# Substitutions in an antibody Fv designed against Protein yippee-like 1

Target, Protein yippee-like 1: MVKMTKSKTFQAYLPHCHRTYSCIHCRAHLANHDELISKSFQGSQGRAYLFNSVVNVGCGPAEERVLLTGLHAVADIYCENCKTTLGWKYEHAFESSQKYKEGKFIIELAHMIKDNGW

Starting Fv: VH: EVQLVQSGAEVKKPGSSVKVSCKASGGNFRRSKISWVRQAPGQGLEWMGAILVMFDVTNYAQKFQGRVTITADESTSTAYMELSSLRSEDTAVYYCARSEISEDFIEYWGQGTLVTVSS VL: NFMLTQPHSVSESPGKTVTISCTRSSGSITDNDVQWYQQRPGSAPTTVIYEDDERPSGVPDRFSGSIDSSSNSASLTISGLKTEDEADYYCQSDVPDTIIMIFGGGTKLTVL

Structure prediction before any mutation:
Amino acid sequence: MVKMTKSKTFQAYLPHCHRTYSCIHCRAHLANHDELISKSFQGSQGRAYLFNSVVNVGCGPAEERVLLTGLHAVADIYCENCKTTLGWKYEHAFESSQKYKEGKFIIELAHMIKDNGW
Amino acid sequence: EVQLVQSGAEVKKPGSSVKVSCKASGGNFRRSKISWVRQAPGQGLEWMGAILVMFDVTNYAQKFQGRVTITADESTSTAYMELSSLRSEDTAVYYCARSEISEDFIEYWGQGTLVTVSS
Amino acid sequence: NFMLTQPHSVSESPGKTVTISCTRSSGSITDNDVQWYQQRPGSAPTTVIYEDDERPSGVPDRFSGSIDSSSNSASLTISGLKTEDEADYYCQSDVPDTIIMIFGGGTKLTVL
């Protein structure tokens, strides 16, 4: 009788609630806090977080953009459930010092909330 | 609780290299960002570079690019900083410092390693 | 990149309050969190404020941090000054979208 989306009234078998971030608009799960790489990013709507992996996210086409740290190929990302814009995925980084971002996801804080496990 | 223990003081000649070690105990070394920060006598803190251990990814301050190499060995929970082509102005205390990979603040500092470069 | 500018030194009497400023030269102080580190003579630094105004466990509540967007600065405020507060204090913030840290030049606090 234990669920991964633990309620405060549950109790005794597996407390495996991850600290999660969810879409602010529809509450779909987007990311686990354990996948957070950095809080030091910026998007058009303010601060953004860099994640190693995300769930329930769709990607648009990759486009080259000049970002604060140089030229990158990025694809906009959207909540799969409600289609709201979330941020972008780094497809390619042209500077070698930036390549750790490749395959990683930016979600702007304006588009997510802390949901389960906090 | 995390502790960072650095290798002992070194005296070096100009033109040589130094490699300082930083052994971590406690915590999850793989989920560490290890930064190297130096402090010349009577001066402030100067960031040299960092490594994201789980990704084996480094970034260096422009001032040190080409002279500094930062590495980590997960099997021994030890980070290393090597600085080459030493000059007298490289005389400083060198600190290693640990952050959780996702955080932008330092949680734990090593005790510091004095490197003296005699002219 | 940007600079973080701090006064060289400040002094105040025991029991009083001191404020140490940290002014960011370009971009907004609100773009990244500001940390404060205390370094007593002969010792490694320790963190006294993170995320603008949060205190690590064990740091007394007489230490507080704040942000002033209009002056593009952060401040460390220490109330009820004690002689053990005599130290160098450094602010720090990251370069946006990087793992590069910028430190302020440091402020020597003297408790008279």

Numbering is sequential along each chain. Binder residues are labelled heavy or light, and unlabelled residues belong to the target. All structures and binding outcomes here are computational predictions, not measurements.

The site centres on the target stretch from D34 to Q42. In the starting design, heavy F55 rests against I37, N52 and K104, heavy L52 and heavy V57 meet Y100, and heavy S102 lies on L36. Heavy E103 and light E51 form salt bridges with K39, and light D33 forms one with R47. CDR-L1 and CDR-L3 add hydrogen bonds to S40, Q42, R47 and K101. Each mutant is built on the running best, initially the starting design, and compared with it.

## Heavy F55S/light D31Y

Predicted binding goes down with heavy F55S/light D31Y. In CDR-H2, heavy F55 packs against I37, N52 and K104, whereas serine only grazes N52. In CDR-L1, light Y31 keeps the backbone hydrogen bond to Q42 but loses the packing that aspartate makes there.

Elsewhere, heavy M54 meets D34 and heavy S102 bonds to H33, but light T30 loses its backbone hydrogen bond to R47, and heavy R31 approaches the like charge of R19. Removing an aromatic ring from I37 is a plausible cost, although the two substitutions are not separated. Neither is kept.

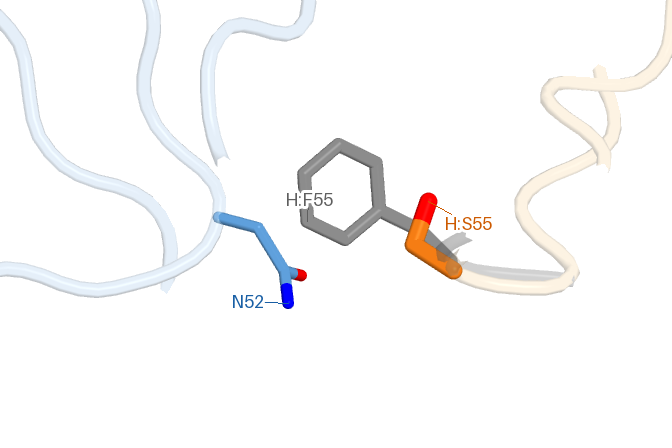
Heavy F55S near target N52, with the old binder overlaid on the new pose, the old side chain gray, the new one orange and the target blue. Here and below, any dashes link polar atoms that lie close in one sampled model; the text counts only contacts that most of the models share.

## Light D97Y

Light D97Y is predicted to give a poorer binder than the running best. In CDR-L3, light D97 makes a backbone-to-backbone hydrogen bond with S40, lies against F41, and hydrogen bonds to the Q42 backbone and, through its own backbone, to K101. Tyrosine retains the S40 and F41 contacts and adds packing with Q42 and L68, but loses the bonds to Q42 and K101. The extra surface apparently cannot replace the bonds that a short polar residue allows. Aspartate stays.

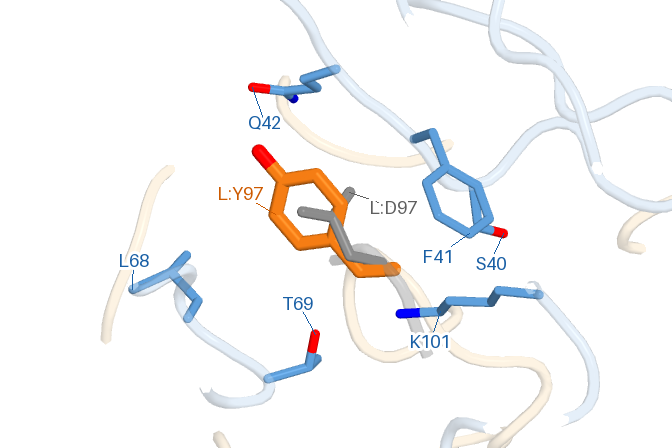
Light D97Y among target S40, F41, Q42, L68 and K101.

## Heavy E103R

Per the model, heavy E103R probably leaves affinity about unchanged. Heavy E103, in CDR-H3, forms a salt bridge with K39, while arginine finds no lasting partner. Heavy R31 gains packing with D34, and heavy S102 with H33. Tolerance of a charge reversal suggests that this bridge is dispensable, perhaps because light E51 also pairs with K39 or because the new contacts compensate. The substitution is not carried forward.

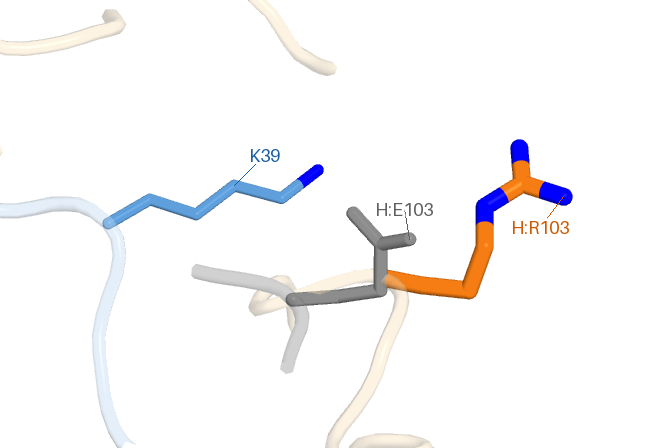
Heavy E103R beside target K39, with the old binder overlaid on the new pose.

## Heavy S102V

Against the target, heavy S102V makes for much the same predicted binding. Valine preserves this CDR-H3 position's contact with L36 and also reaches K39. Meanwhile, CDR-L1 loses the backbone hydrogen bonds from light T30 to R47 and light D31 to Q42, along with the salt bridge from light D33 to R47. Added nonpolar packing may offset these losses, or those polar contacts may contribute little. The running best is unchanged.

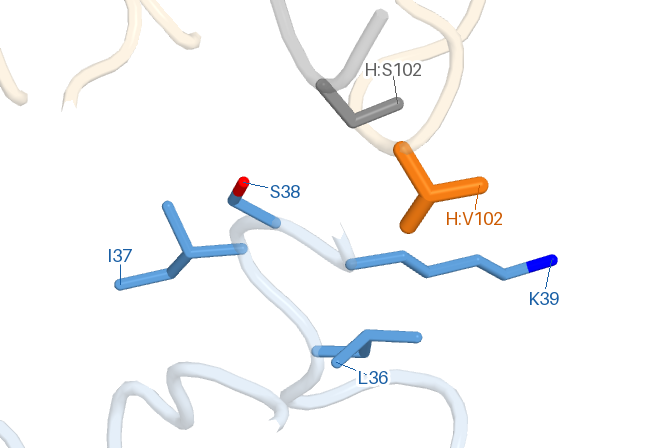
Heavy S102V alongside target L36, I37, S38 and K39.

## Light D97N

With light D97N, modelled binding stays about where it is. Asparagine reproduces the aspartate's hydrogen bonds with S40, Q42 and K101, as well as its packing against F41. The two side chains have similar shapes but differ in charge, so the position appears to depend on compact polar geometry more than on a negative charge. Light D97 is retained.

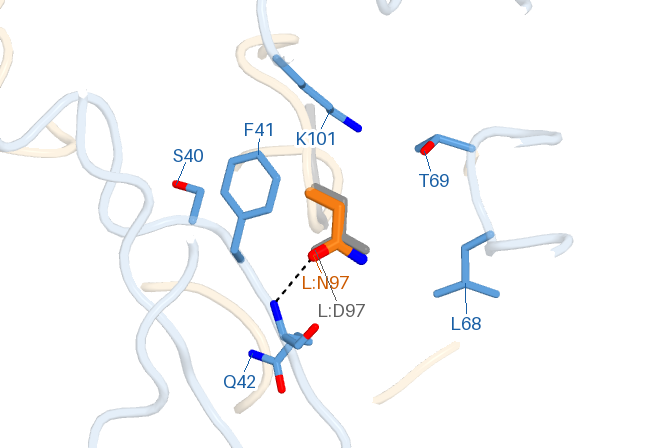
Light D97N with target S40, F41, Q42 and K101.

## Light D97L

Light D97L is expected to yield a weaker binder than the running best. Leucine keeps the backbone bond to S40 and sits against F41 and L68, but the hydrogen bonds to Q42 and K101 disappear, as does the one from light T30 to R47. Leucine branches like aspartate, yet its side chain cannot hydrogen bond. Both leucine and tyrosine give up the bonds that asparagine preserves, which suggests that these matter more than reaching L68. The mutant is set aside.

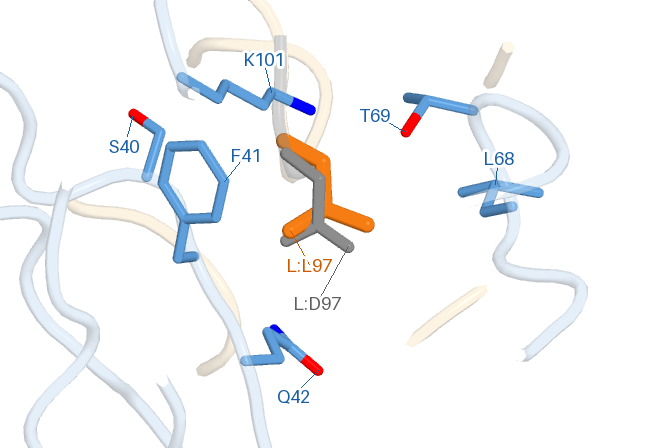
Light D97L among target S40, F41, Q42, L68 and K101.

## Heavy R31N/heavy S102K

According to the model, heavy R31N/heavy S102K probably lowers affinity. Heavy R31, in CDR-H1, hydrogen bonds to the D34 backbone, whereas the shorter asparagine makes no persistent contact. Heavy K102 maintains packing with L36 and extends to H33. The cost could come from the lost D34 bond or from placing a positive charge in the neighbourhood of K39, and this pair cannot distinguish the two. Both substitutions are dropped.

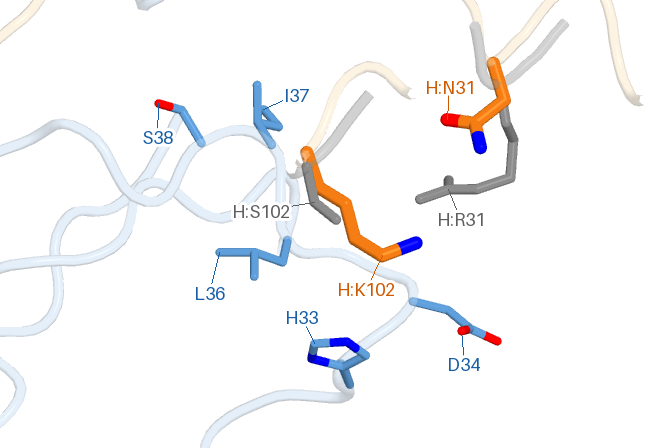
Heavy R31N/heavy S102K with target H33, D34 and L36.

## Heavy V57A/light N32L

Heavy V57A/light N32L makes for a better predicted binder. In CDR-H2, heavy A57 lies against Y100 just as valine does. In CDR-L1, light N32 brushes S40 and R47, and leucine brushes only R47. These small contact changes do not explain the gain. A smaller residue may fit more easily beside Y100, or leucine may be easier to shield from water than a polar amide, but neither substitution can be credited alone. Both enter the running best.

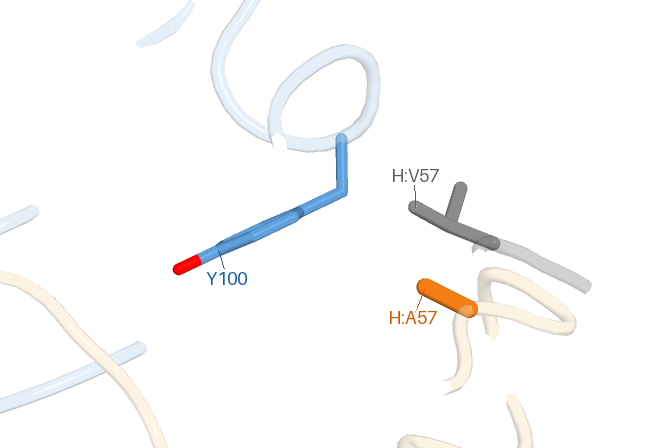
Heavy V57A next to target Y100.

## Light P96S

Computed binding goes up with light P96S. In CDR-L3, light P96 packs against Q42, while serine makes only glancing contact with S40, Q42 and T69. Direct contacts therefore offer no clear explanation. Replacing proline frees the backbone, which may help the adjacent light D97 settle into its hydrogen bonds. This mutant becomes the running best.

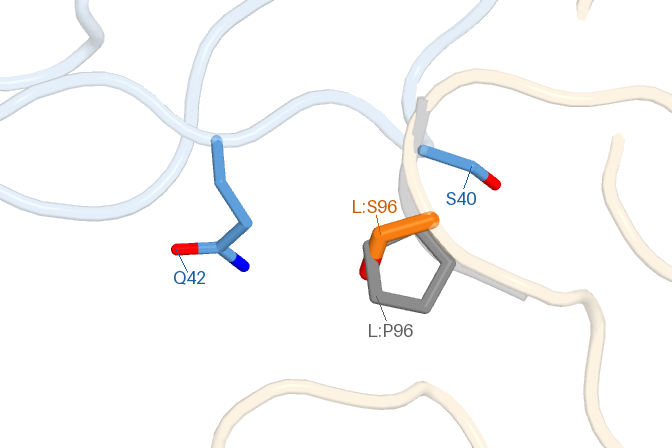
Light P96S near target S40 and Q42.

## Light D94N

Light D94N is predicted to give a better binder than the running best. Light D94, in CDR-L3, hydrogen bonds to S40 in the starting design but scarcely reaches it in the running best. Asparagine restores the bond, the pose shifts, and light D31 loses its packing against Q42. A neutral amide can both donate and accept hydrogen bonds and is less costly to bury than a carboxylate, which may suit S40. The shift could also contribute. The substitution is carried forward.

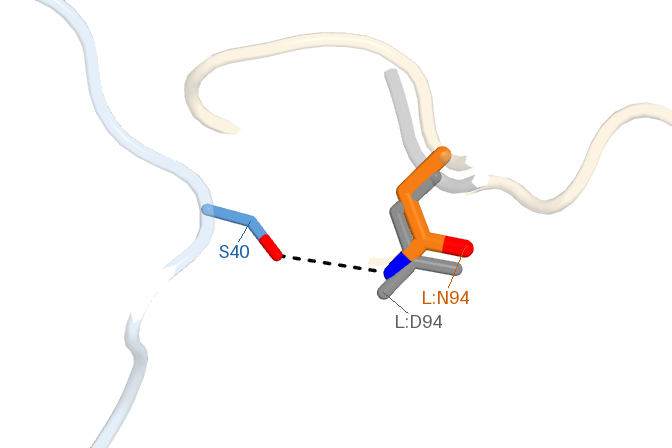
Light D94N beside target S40, with the old binder overlaid on the new pose.

## Light Y50F

Per the model, light Y50F probably has little effect on affinity. In the running best, the framework residue light Y50 rests on F10, near the target's N terminus. Phenylalanine lacks only the hydroxyl, yet holds no stable contact with the target. The similar outcome suggests that this contact with F10 contributes little. Tyrosine stays.

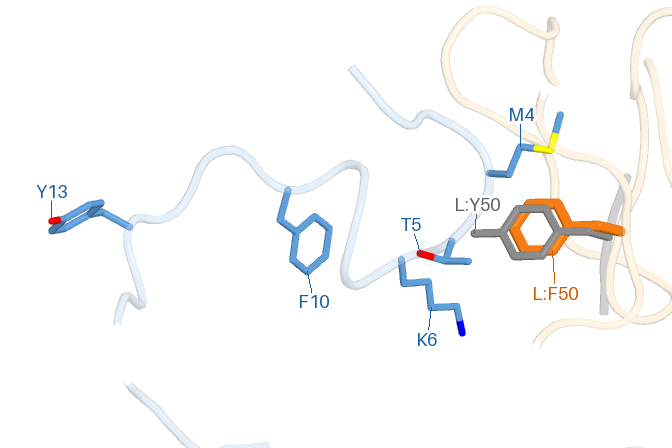
Light Y50F with target K6, F10 and Y13.

## Light S57T

Against the target, light S57T makes for an essentially unchanged binder in the prediction. Light S57, in CDR-L2, touches T9, and the branched threonine does not sustain that contact. This part of the interface seems peripheral, since losing it has no evident cost. The substitution is not adopted.

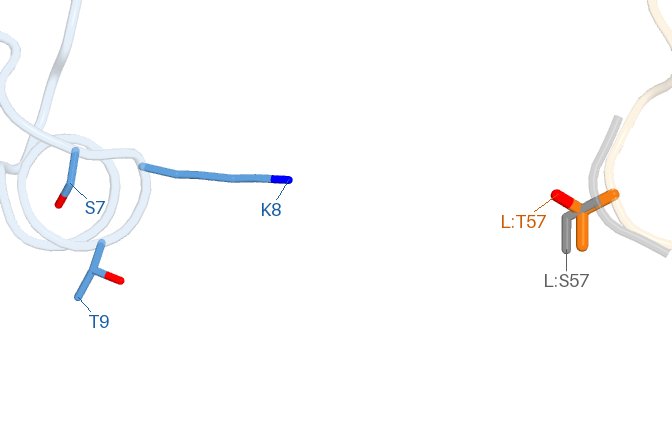
Light S57T near target S7, K8 and T9.

## Heavy F105H/light P56A

Predicted binding holds roughly steady with heavy F105H/light P56A. Heavy F105 in CDR-H3 and light P56 in CDR-L2 both lie against F10, and neither the more polar histidine nor the smaller alanine stays in contact with the target. Although the individual effects are unresolved, the result again suggests that nonpolar packing around F10 bears little of the load. The running best stands.

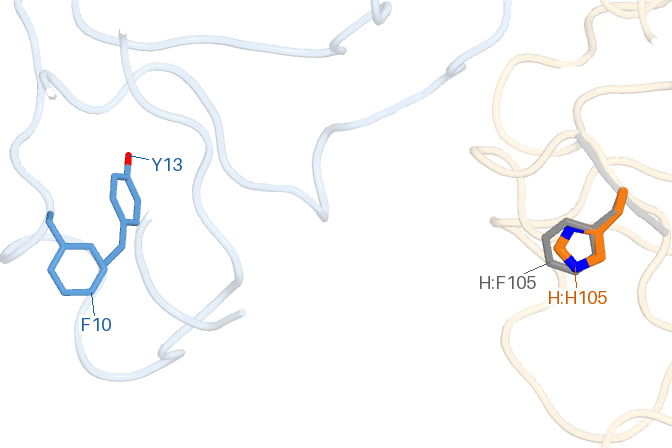
Heavy F105H with target F10 and Y13.

## Heavy E107M

Heavy E107M is expected to bind on par with the running best. Heavy E107, in CDR-H3, packs against F10, whereas methionine has no consistent target contact. Methionine often sits well beside aromatic rings, but here the added hydrophobicity does not translate into packing. Glutamate is retained.

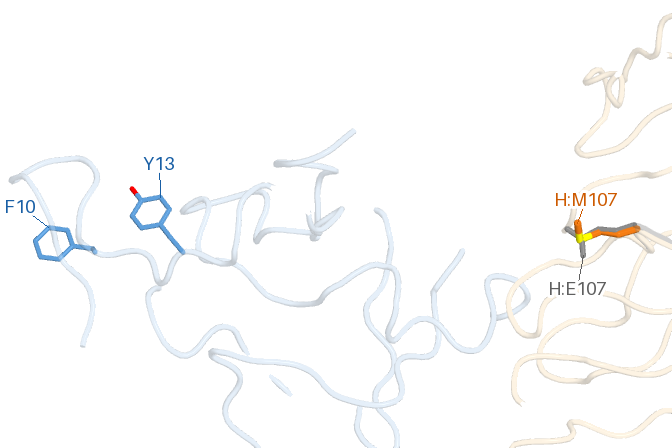
Heavy E107M near target F10 and Y13.

## Light L32S

In the model, light L32S probably leaves affinity much as it is. In the running best, light L32 packs against S40. Serine exchanges that contact for a backbone hydrogen bond to R47, and light D31 regains packing with Q42. The gains and the loss may balance, so a large nonpolar side chain does not appear essential at this CDR-L1 position. Leucine stays.

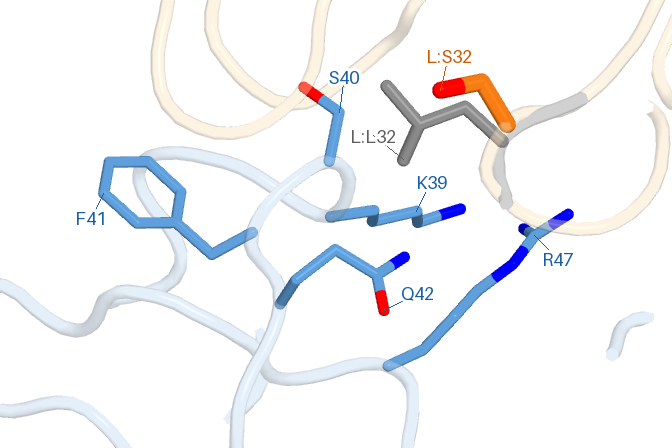
Light L32S among target S40, Q42 and R47.

## Heavy E103P

Heavy E103P makes for a worse predicted binder. The salt bridge to K39 disappears, proline makes no lasting contact, and the pose shifts. Heavy D104 gains a hydrogen bond to the S40 backbone and light D31 packs against Q42, without making up the difference. Arginine loses the same bridge at no evident cost, albeit in an earlier background, so the likelier cause is proline's constraint on the CDR-H3 backbone. The substitution is discarded.

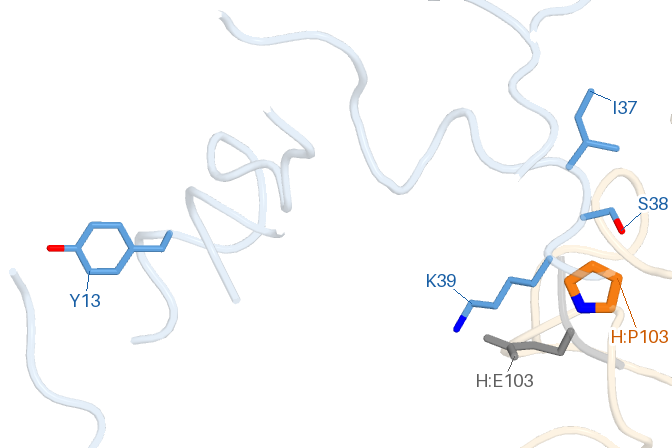
Heavy E103P with target Y13, I37, S38 and K39.

## Heavy V57A/light N32L/light D94N/light P96S

The best design overall combines these substitutions, and its predicted binding is far better than that of the starting design, with a confidently modelled interface.

Final Fv: VH: EVQLVQSGAEVKKPGSSVKVSCKASGGNFRRSKISWVRQAPGQGLEWMGAILVMFDATNYAQKFQGRVTITADESTSTAYMELSSLRSEDTAVYYCARSEISEDFIEYWGQGTLVTVSS VL: NFMLTQPHSVSESPGKTVTISCTRSSGSITDLDVQWYQQRPGSAPTTVIYEDDERPSGVPDRFSGSIDSSSNSASLTISGLKTEDEADYYCQSNVSDTIIMIFGGGTKLTVL

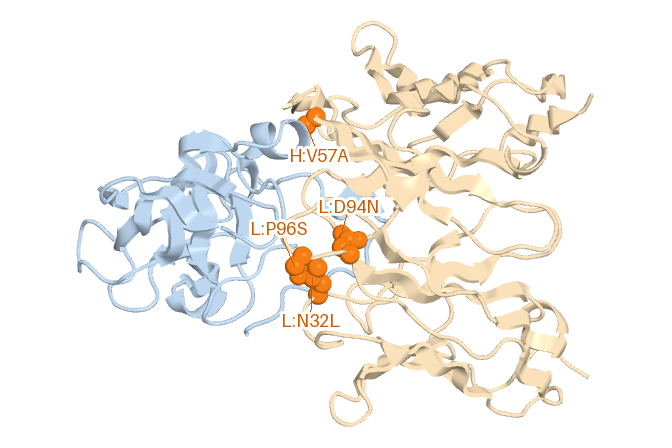
The whole final complex, with the target pale blue, the binder pale orange and the side chains that differ from the start as orange spheres.

The predictions favor a binder that meets S40, F41 and Q42 with compact polar residues in CDR-L3. These are asparagine at light 94 to bond with S40, serine in place of proline at light 96, and aspartate or asparagine at light 97 to hold Q42 and K101. They also favor alanine at heavy 57, against Y100, together with leucine at light 32, although serine serves about as well at the latter position.

On the heavy chain, the favored design keeps aromatic heavy F55 against I37, Y100 and K104, and long, hydrogen-bonding heavy R31 at the D34 backbone, though the evidence for each comes from a paired substitution. Serine or valine at heavy 102 suits L36. The salt bridges from heavy E103 to K39 and light D33 to R47 appear replaceable, as do the tested contacts with T9 and F10. The predictions disfavor aromatic or bulky nonpolar residues at light 97 and proline at heavy 103, even where these bring new contacts.